# Designing a minibinder for tax1-binding protein 3-like isoform X1

The target is tax1-binding protein 3-like isoform X1, from Deuterostomia.

Target sequence: MTSMLDPATGVPFIEVNVYKDGTRLGFSVAGGIDQDSAKNPFVKNDQGIFVSKIAPEGPAASAGLQVADKILEVNGYDLTMATHRHAVKILTKEKYTMLKMKILQLYDSMTVLRMIKSTIQEKALTSASMHKCGANSWMY

Starting binder sequence: PSEAERVMRGFANEIRKMKAEGKSKAQIKQYMFEFLRMIFSMEDLDFAKALEVLNEEEEDIKRLLQ

Predicted starting complex, target first:
Amino acid sequence: MTSMLDPATGVPFIEVNVYKDGTRLGFSVAGGIDQDSAKNPFVKNDQGIFVSKIAPEGPAASAGLQVADKILEVNGYDLTMATHRHAVKILTKEKYTMLKMKILQLYDSMTVLRMIKSTIQEKALTSASMHKCGANSWMY
Amino acid sequence: PSEAERVMRGFANEIRKMKAEGKSKAQIKQYMFEFLRMIFSMEDLDFAKALEVLNEEEEDIKRLLQ
Repeated sequence: MTSMLDPATGVPFIEVNVYKDGTRLGFSVAGGIDQDSAKNPFVKNDQGIFVSKIAPEGPAASAGLQVADKILEVNGYDLTMATHRHAVKILTKEKYTMLKMKILQLYDSMTVLRMIKSTIQEKALTSASMHKCGANSWMY
Repeated sequence: PSEAERVMRGFANEIRKMKAEGKSKAQIKQYMFEFLRMIFSMEDLDFAKALEVLNEEEEDIKRLLQ
């Protein structure tokens, strides 16, 4: 897969064309500058718009969108600083029969495996710290 | 076997199953993100044991992801 560079920022991206099936896109999004960035399971403290789910055999899947893709732009509208509501509004405009999307594909499966391992390691250290303190405290 | 072992063996086995079923790399990646979300939300798992099991399975998983 060959990335193109955004001439304004130098950030690599790919272009994906999603052709709606009626009003259906076949993907969900998470994020937005109005959302708690600590709840982003893809990139810590990144409030961008990310693909959170892909419906099998739907328009997004056919176009090559993948879970954890970061959406930079749709049909000329910059989504890098969008609220969740604004991103959804742009994505679901009735006039659009096709979405021309600029996206970052930040994660391959090996990177996701590393993220899983890192999360487990971090939680193992937290659990060990609780045990070391000898606390008789319980979950509330 | 412990819950931590069952969870982590289950992760590896699901990837083996998806690969055998001819699932795409993208479909397997989506499952892996779902697993990550589950692990991120868990509080009461023996994560030291989970890490041990993951380390045992890791090379097989890497091979399957290629």

All structures and binding effects here are computed predictions, not experimental measurements.

## Around the loop between binder helices 2 and 3

What happens when the starting binder receives F40R in helix 2 and N55D in helix 3?

Prediction: Affinity increases. R40 keeps its backbone hydrogen bond to target K123 and adds one to the backbone of target P41. Negatively charged D55 turns a hydrogen bond with target K117 into a salt bridge. Either substitution could be responsible, and both enter the baseline, the best design so far.

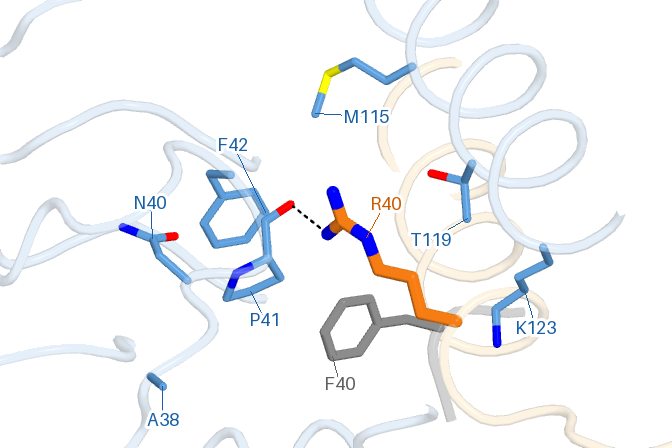
F40R near target P41 and K123, with the old side chain gray, the new one orange and target residues blue. Only one of the repeated predictions is pictured each time, with dashes for its possible hydrogen bonds; the text counts only contacts that most of the models share.

How does the binder fare with R40E and, in the loop, M42E?

Prediction: The mutant ties with the baseline, which stays. The bond to target P41 disappears, so it may be dispensable. Both positions still hold target K123 through the backbone, which needs no particular side chain.

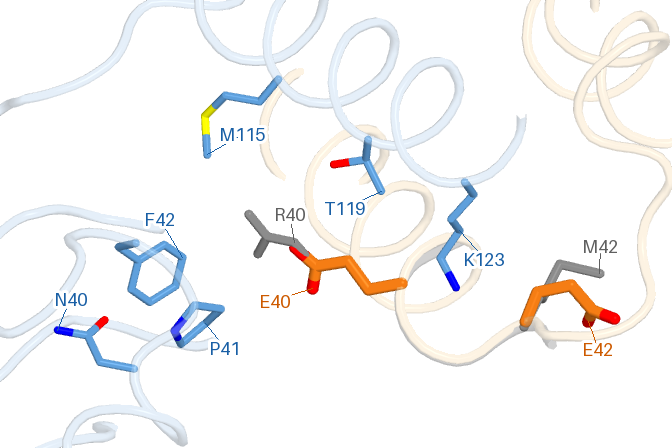
R40E and M42E near target P41 and K123.

What about E43D in the loop with F47W in helix 3?

Prediction: Affinity is essentially unchanged, and neither is kept. D43 only grazes target K123, while W47 covers target I120, K123 and A124 just as phenylalanine does. Binder I39 gains contacts without evident benefit.

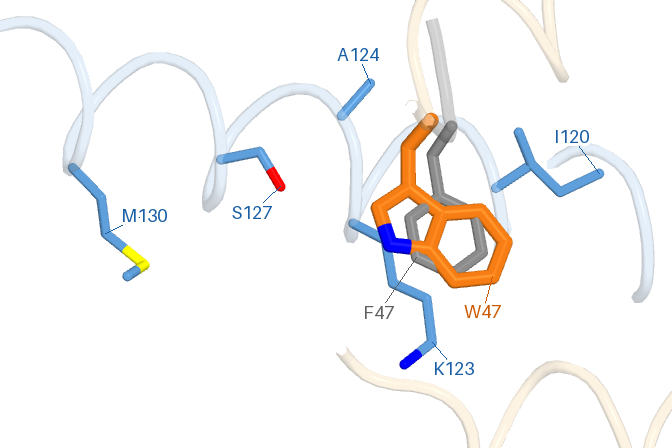
F47W beside target I120, K123 and A124.

## The hydrophobic face of the target helix

What does F11H do in binder helix 1?

Prediction: The calculation shows no clear preference, so F11 stays. Phenylalanine rests against target L113 and I116, whereas the more polar histidine just brushes I116. This contact seems to contribute little.

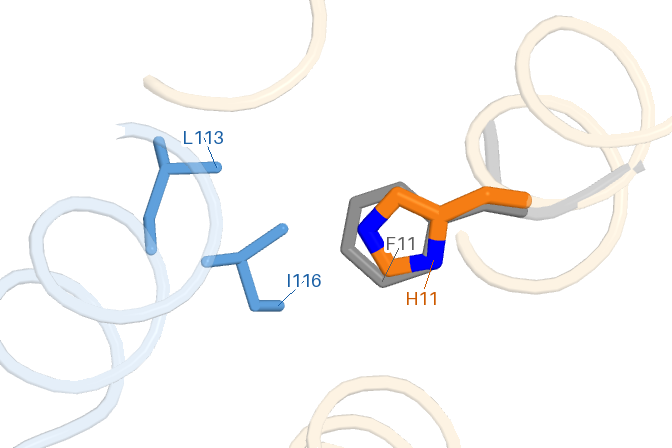
F11H opposite target L113 and I116.

And F33W, in binder helix 2?

Prediction: This mutant comes out ahead and becomes the baseline. Tryptophan retains phenylalanine's contacts with target F42, V67, A68, Y107 and V112 and also reaches M115. The larger ring probably fills this hydrophobic pocket more completely.

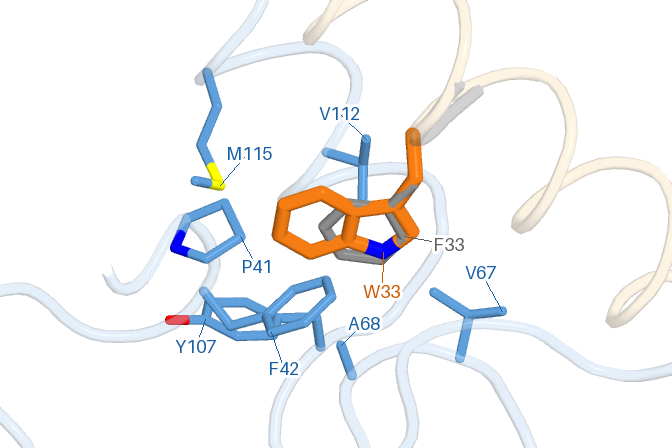
F33W among target F42, V67, A68, Y107, V112 and M115.

What if W33F is combined with F47W?

Prediction: Affinity decreases, and the baseline stands. F33 no longer reaches target M115, and W47 finds no new partner. Since F33W helps on its own, reversing it is the likelier cause.

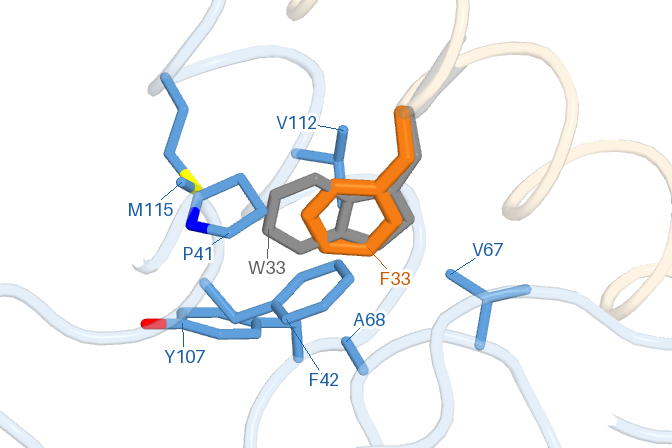
W33F among target F42, Y107, V112 and M115.

## The two ends of binder helix 2

How do R40Q and M42L compare with the baseline?

Prediction: The pair is disfavored and dropped. The backbone bonds to target K123 persist, but the bond to target P41 goes, as does binder L65's contact with target L113. The glutamate pair also loses the P41 bond without penalty, so the contacts offer no clear explanation.

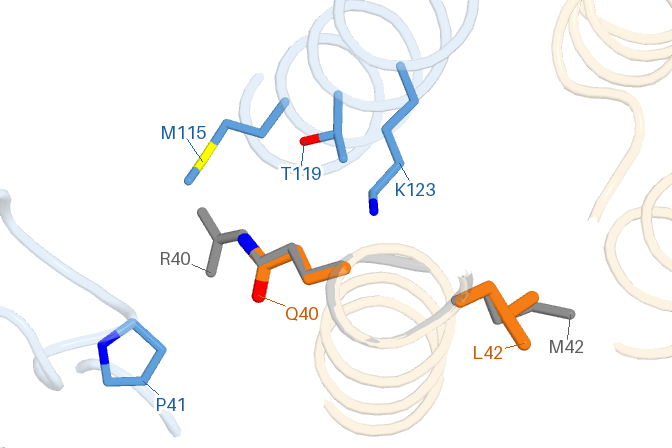
R40Q and M42L near target P41 and K123.

What follows from K29T, early in the same helix?

Prediction: Affinity decreases sharply, so K29 stays. Lysine lies along target Q66, D108, S109 and V112, hydrogen bonding to Q66 and the Y107 backbone. Threonine makes only glancing contact with S109 and V112, and is probably too short to span this surface.

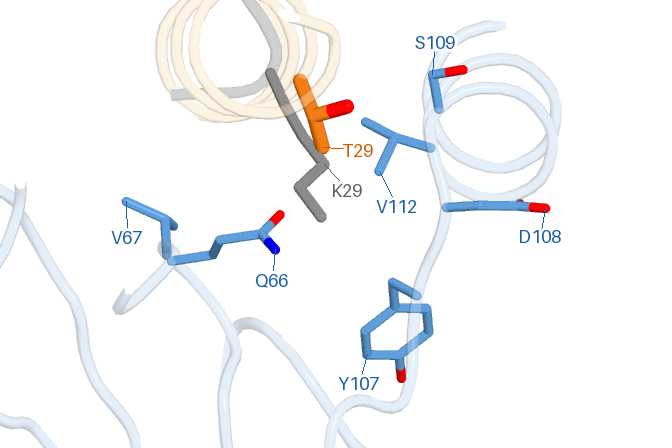
K29T facing target Q66, Y107, D108, S109 and V112.

What about K29F together with E58D in helix 3?

Prediction: The calculation favors this mutant, and both substitutions join the baseline. F29 gives up lysine's hydrogen bonds but lays its ring against target Q66, Y107, D108, S109 and V112. The shorter D58 loses the salt bridge to target K117 and merely skims L113. Broad packing at 29 plausibly explains the gain, though neither substitution is tested alone.

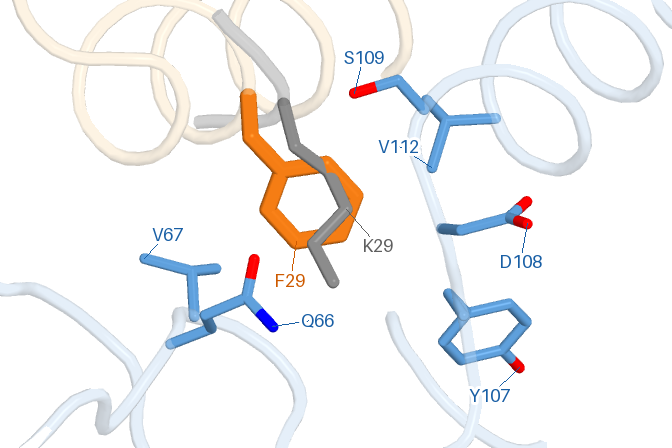
K29F facing target Q66, Y107, D108, S109 and V112.

## Along the target helix from S109 to T119

Do D58E and L65I, both in binder helix 3, make a difference?

Prediction: The mutant comes out level and is not adopted. E58 restores the salt bridge to target K117, and I65 adds target M110 and L113 to leucine's contact with S109. Meanwhile, binder F11 and K62 lose touch with L113, so gains and losses may cancel.

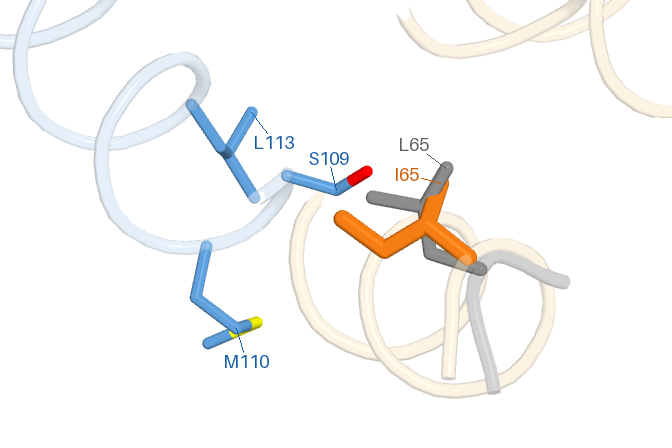
L65I beside target S109, M110 and L113.

How does L36W fare in binder helix 2?

Prediction: It is strongly unfavorable, and L36 remains. Tryptophan keeps leucine's contacts with target M115 and I116 and adds a hydrogen bond to T119. However, binder F29 loses target S109, M32 loses V112, and R40 loses P41. The bulky ring may push its own helix out of position.

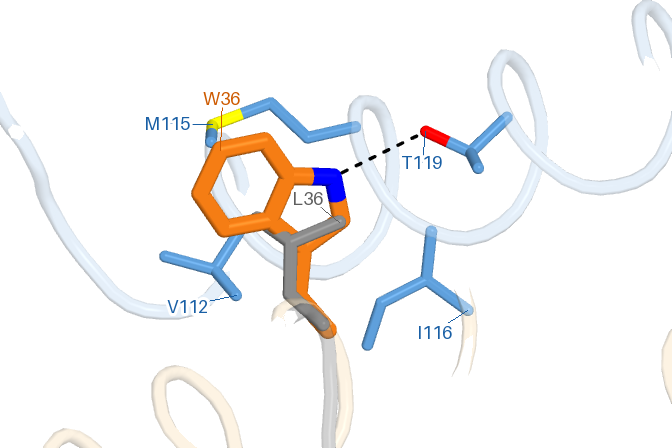
L36W against target M115, I116 and T119.

What happens with W33F plus I61L in helix 3?

Prediction: The mutant falls far behind and is discarded. F33 again gives up target M115. L61 meets target L113 as isoleucine does, but binder K62 loses that contact. The smaller ring probably contributes, although these modest changes do not account for so large a drop.

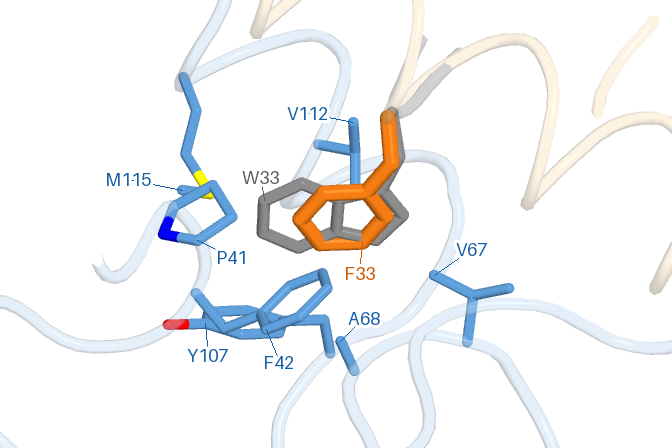
W33F in the pocket lined by target F42, V67, Y107 and M115.

And W33V with L54Y in helix 3?

Prediction: Affinity decreases greatly, leaving the baseline in place. Valine retains only target V67 and V112. Y54 keeps leucine's contact with target K117 and adds both packing and a hydrogen bond to the backbone at L113. An underfilled pocket at 33 is the likely cost, though tyrosine's own effect is unknown.

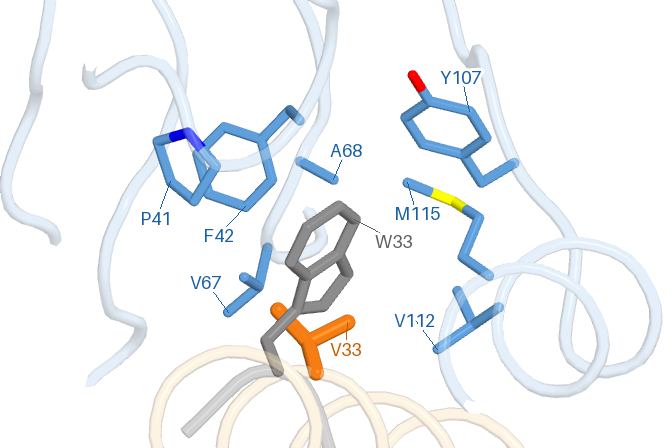
W33V near target F42, V67, Y107 and V112.

What do the neighboring substitutions M32A and W33G do?

Prediction: The calculation strongly disfavors them, and neither is kept. A32 holds target V112 but loses S109 and L113, while G33 scarcely reaches V112. Both remove hydrophobic surface, and glycine may also destabilize the binder's helix.

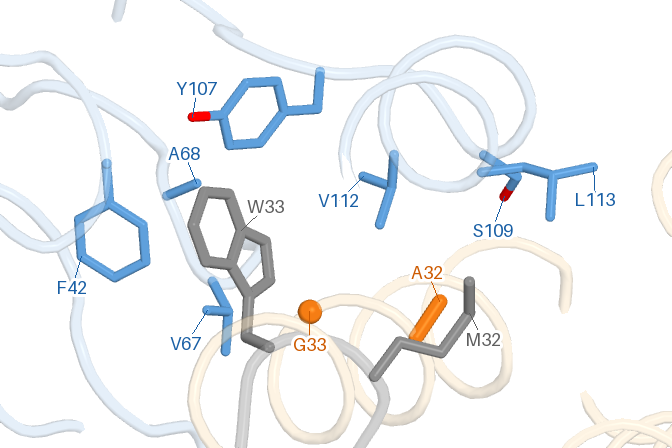
W33G and M32A opposite target F42, Y107, S109, V112 and L113.

## The edges of the interface

What comes of pairing F11H with F29N?

Prediction: The pair comes out well behind and is set aside. H11 has only faint contact with target L113 and I116. N29 touches target Q66 and hydrogen bonds to the V67 backbone, but abandons Y107, D108, S109 and V112. Because F11H alone is neutral on an earlier baseline, lost coverage at 29 is the likelier cause.

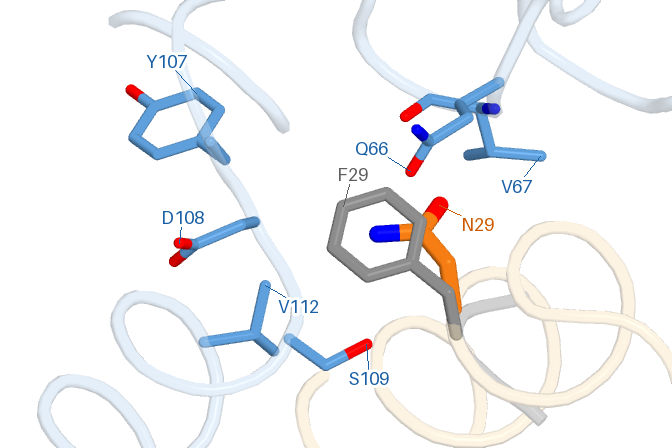
F29N facing target Q66, V67, Y107 and V112.

How about M42Q in the loop with K62Y in helix 3?

Prediction: Affinity holds about steady, and the baseline is retained. Q42 preserves the backbone bond to target K123. Y62 keeps lysine's contact with target M110 but loses L113, so the ring brings no apparent advantage.

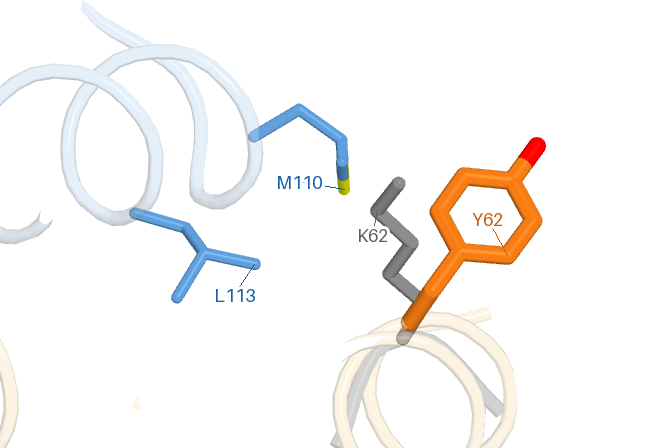
K62Y beside target M110 and L113.

## The whole interface

The best design carries K29F, F33W, F40R, N55D and E58D. It comes out far ahead of the starting binder in the prediction, with a confidently modelled interface.

Final binder sequence: PSEAERVMRGFANEIRKMKAEGKSKAQIFQYMWEFLRMIRSMEDLDFAKALEVLDEEDEDIKRLLQ

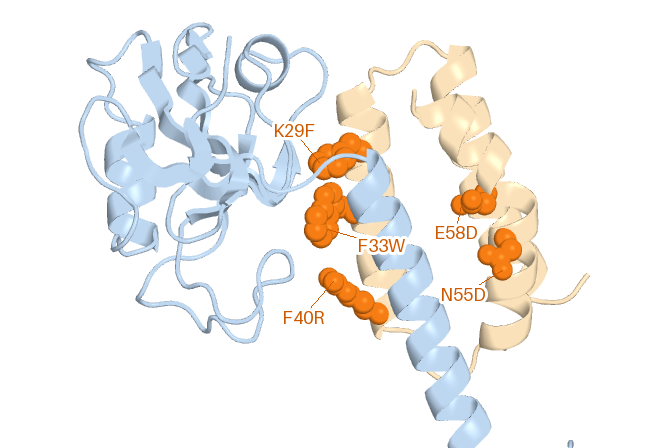
The final complex, with the target pale blue, the binder pale orange and side chains that differ from the start as orange spheres.

What does this target want from a binder? The predictions favor well-fitted packing from helix 2. Binder position 33 does best with tryptophan, reaching from target F42 and V67 to M115. Position 29 needs a long or broad side chain across target Q66 and Y107 to V112, with phenylalanine in the best design. Position 36 prefers leucine to tryptophan against target M115 and I116.

Binder M32, F47, L51 and I61 supply further hydrophobic contact along the target helix, though their individual worth is untested. D55 opposite target K117 and R40 near target P41 are favored as a pair, while positions 11, 42, 58, 62 and 65 appear to tolerate some change.

The predictions argue against shrinking 33, putting short polar residues at 29 or crowding 36. In these mutants, a new hydrogen bond does not make up for lost packing.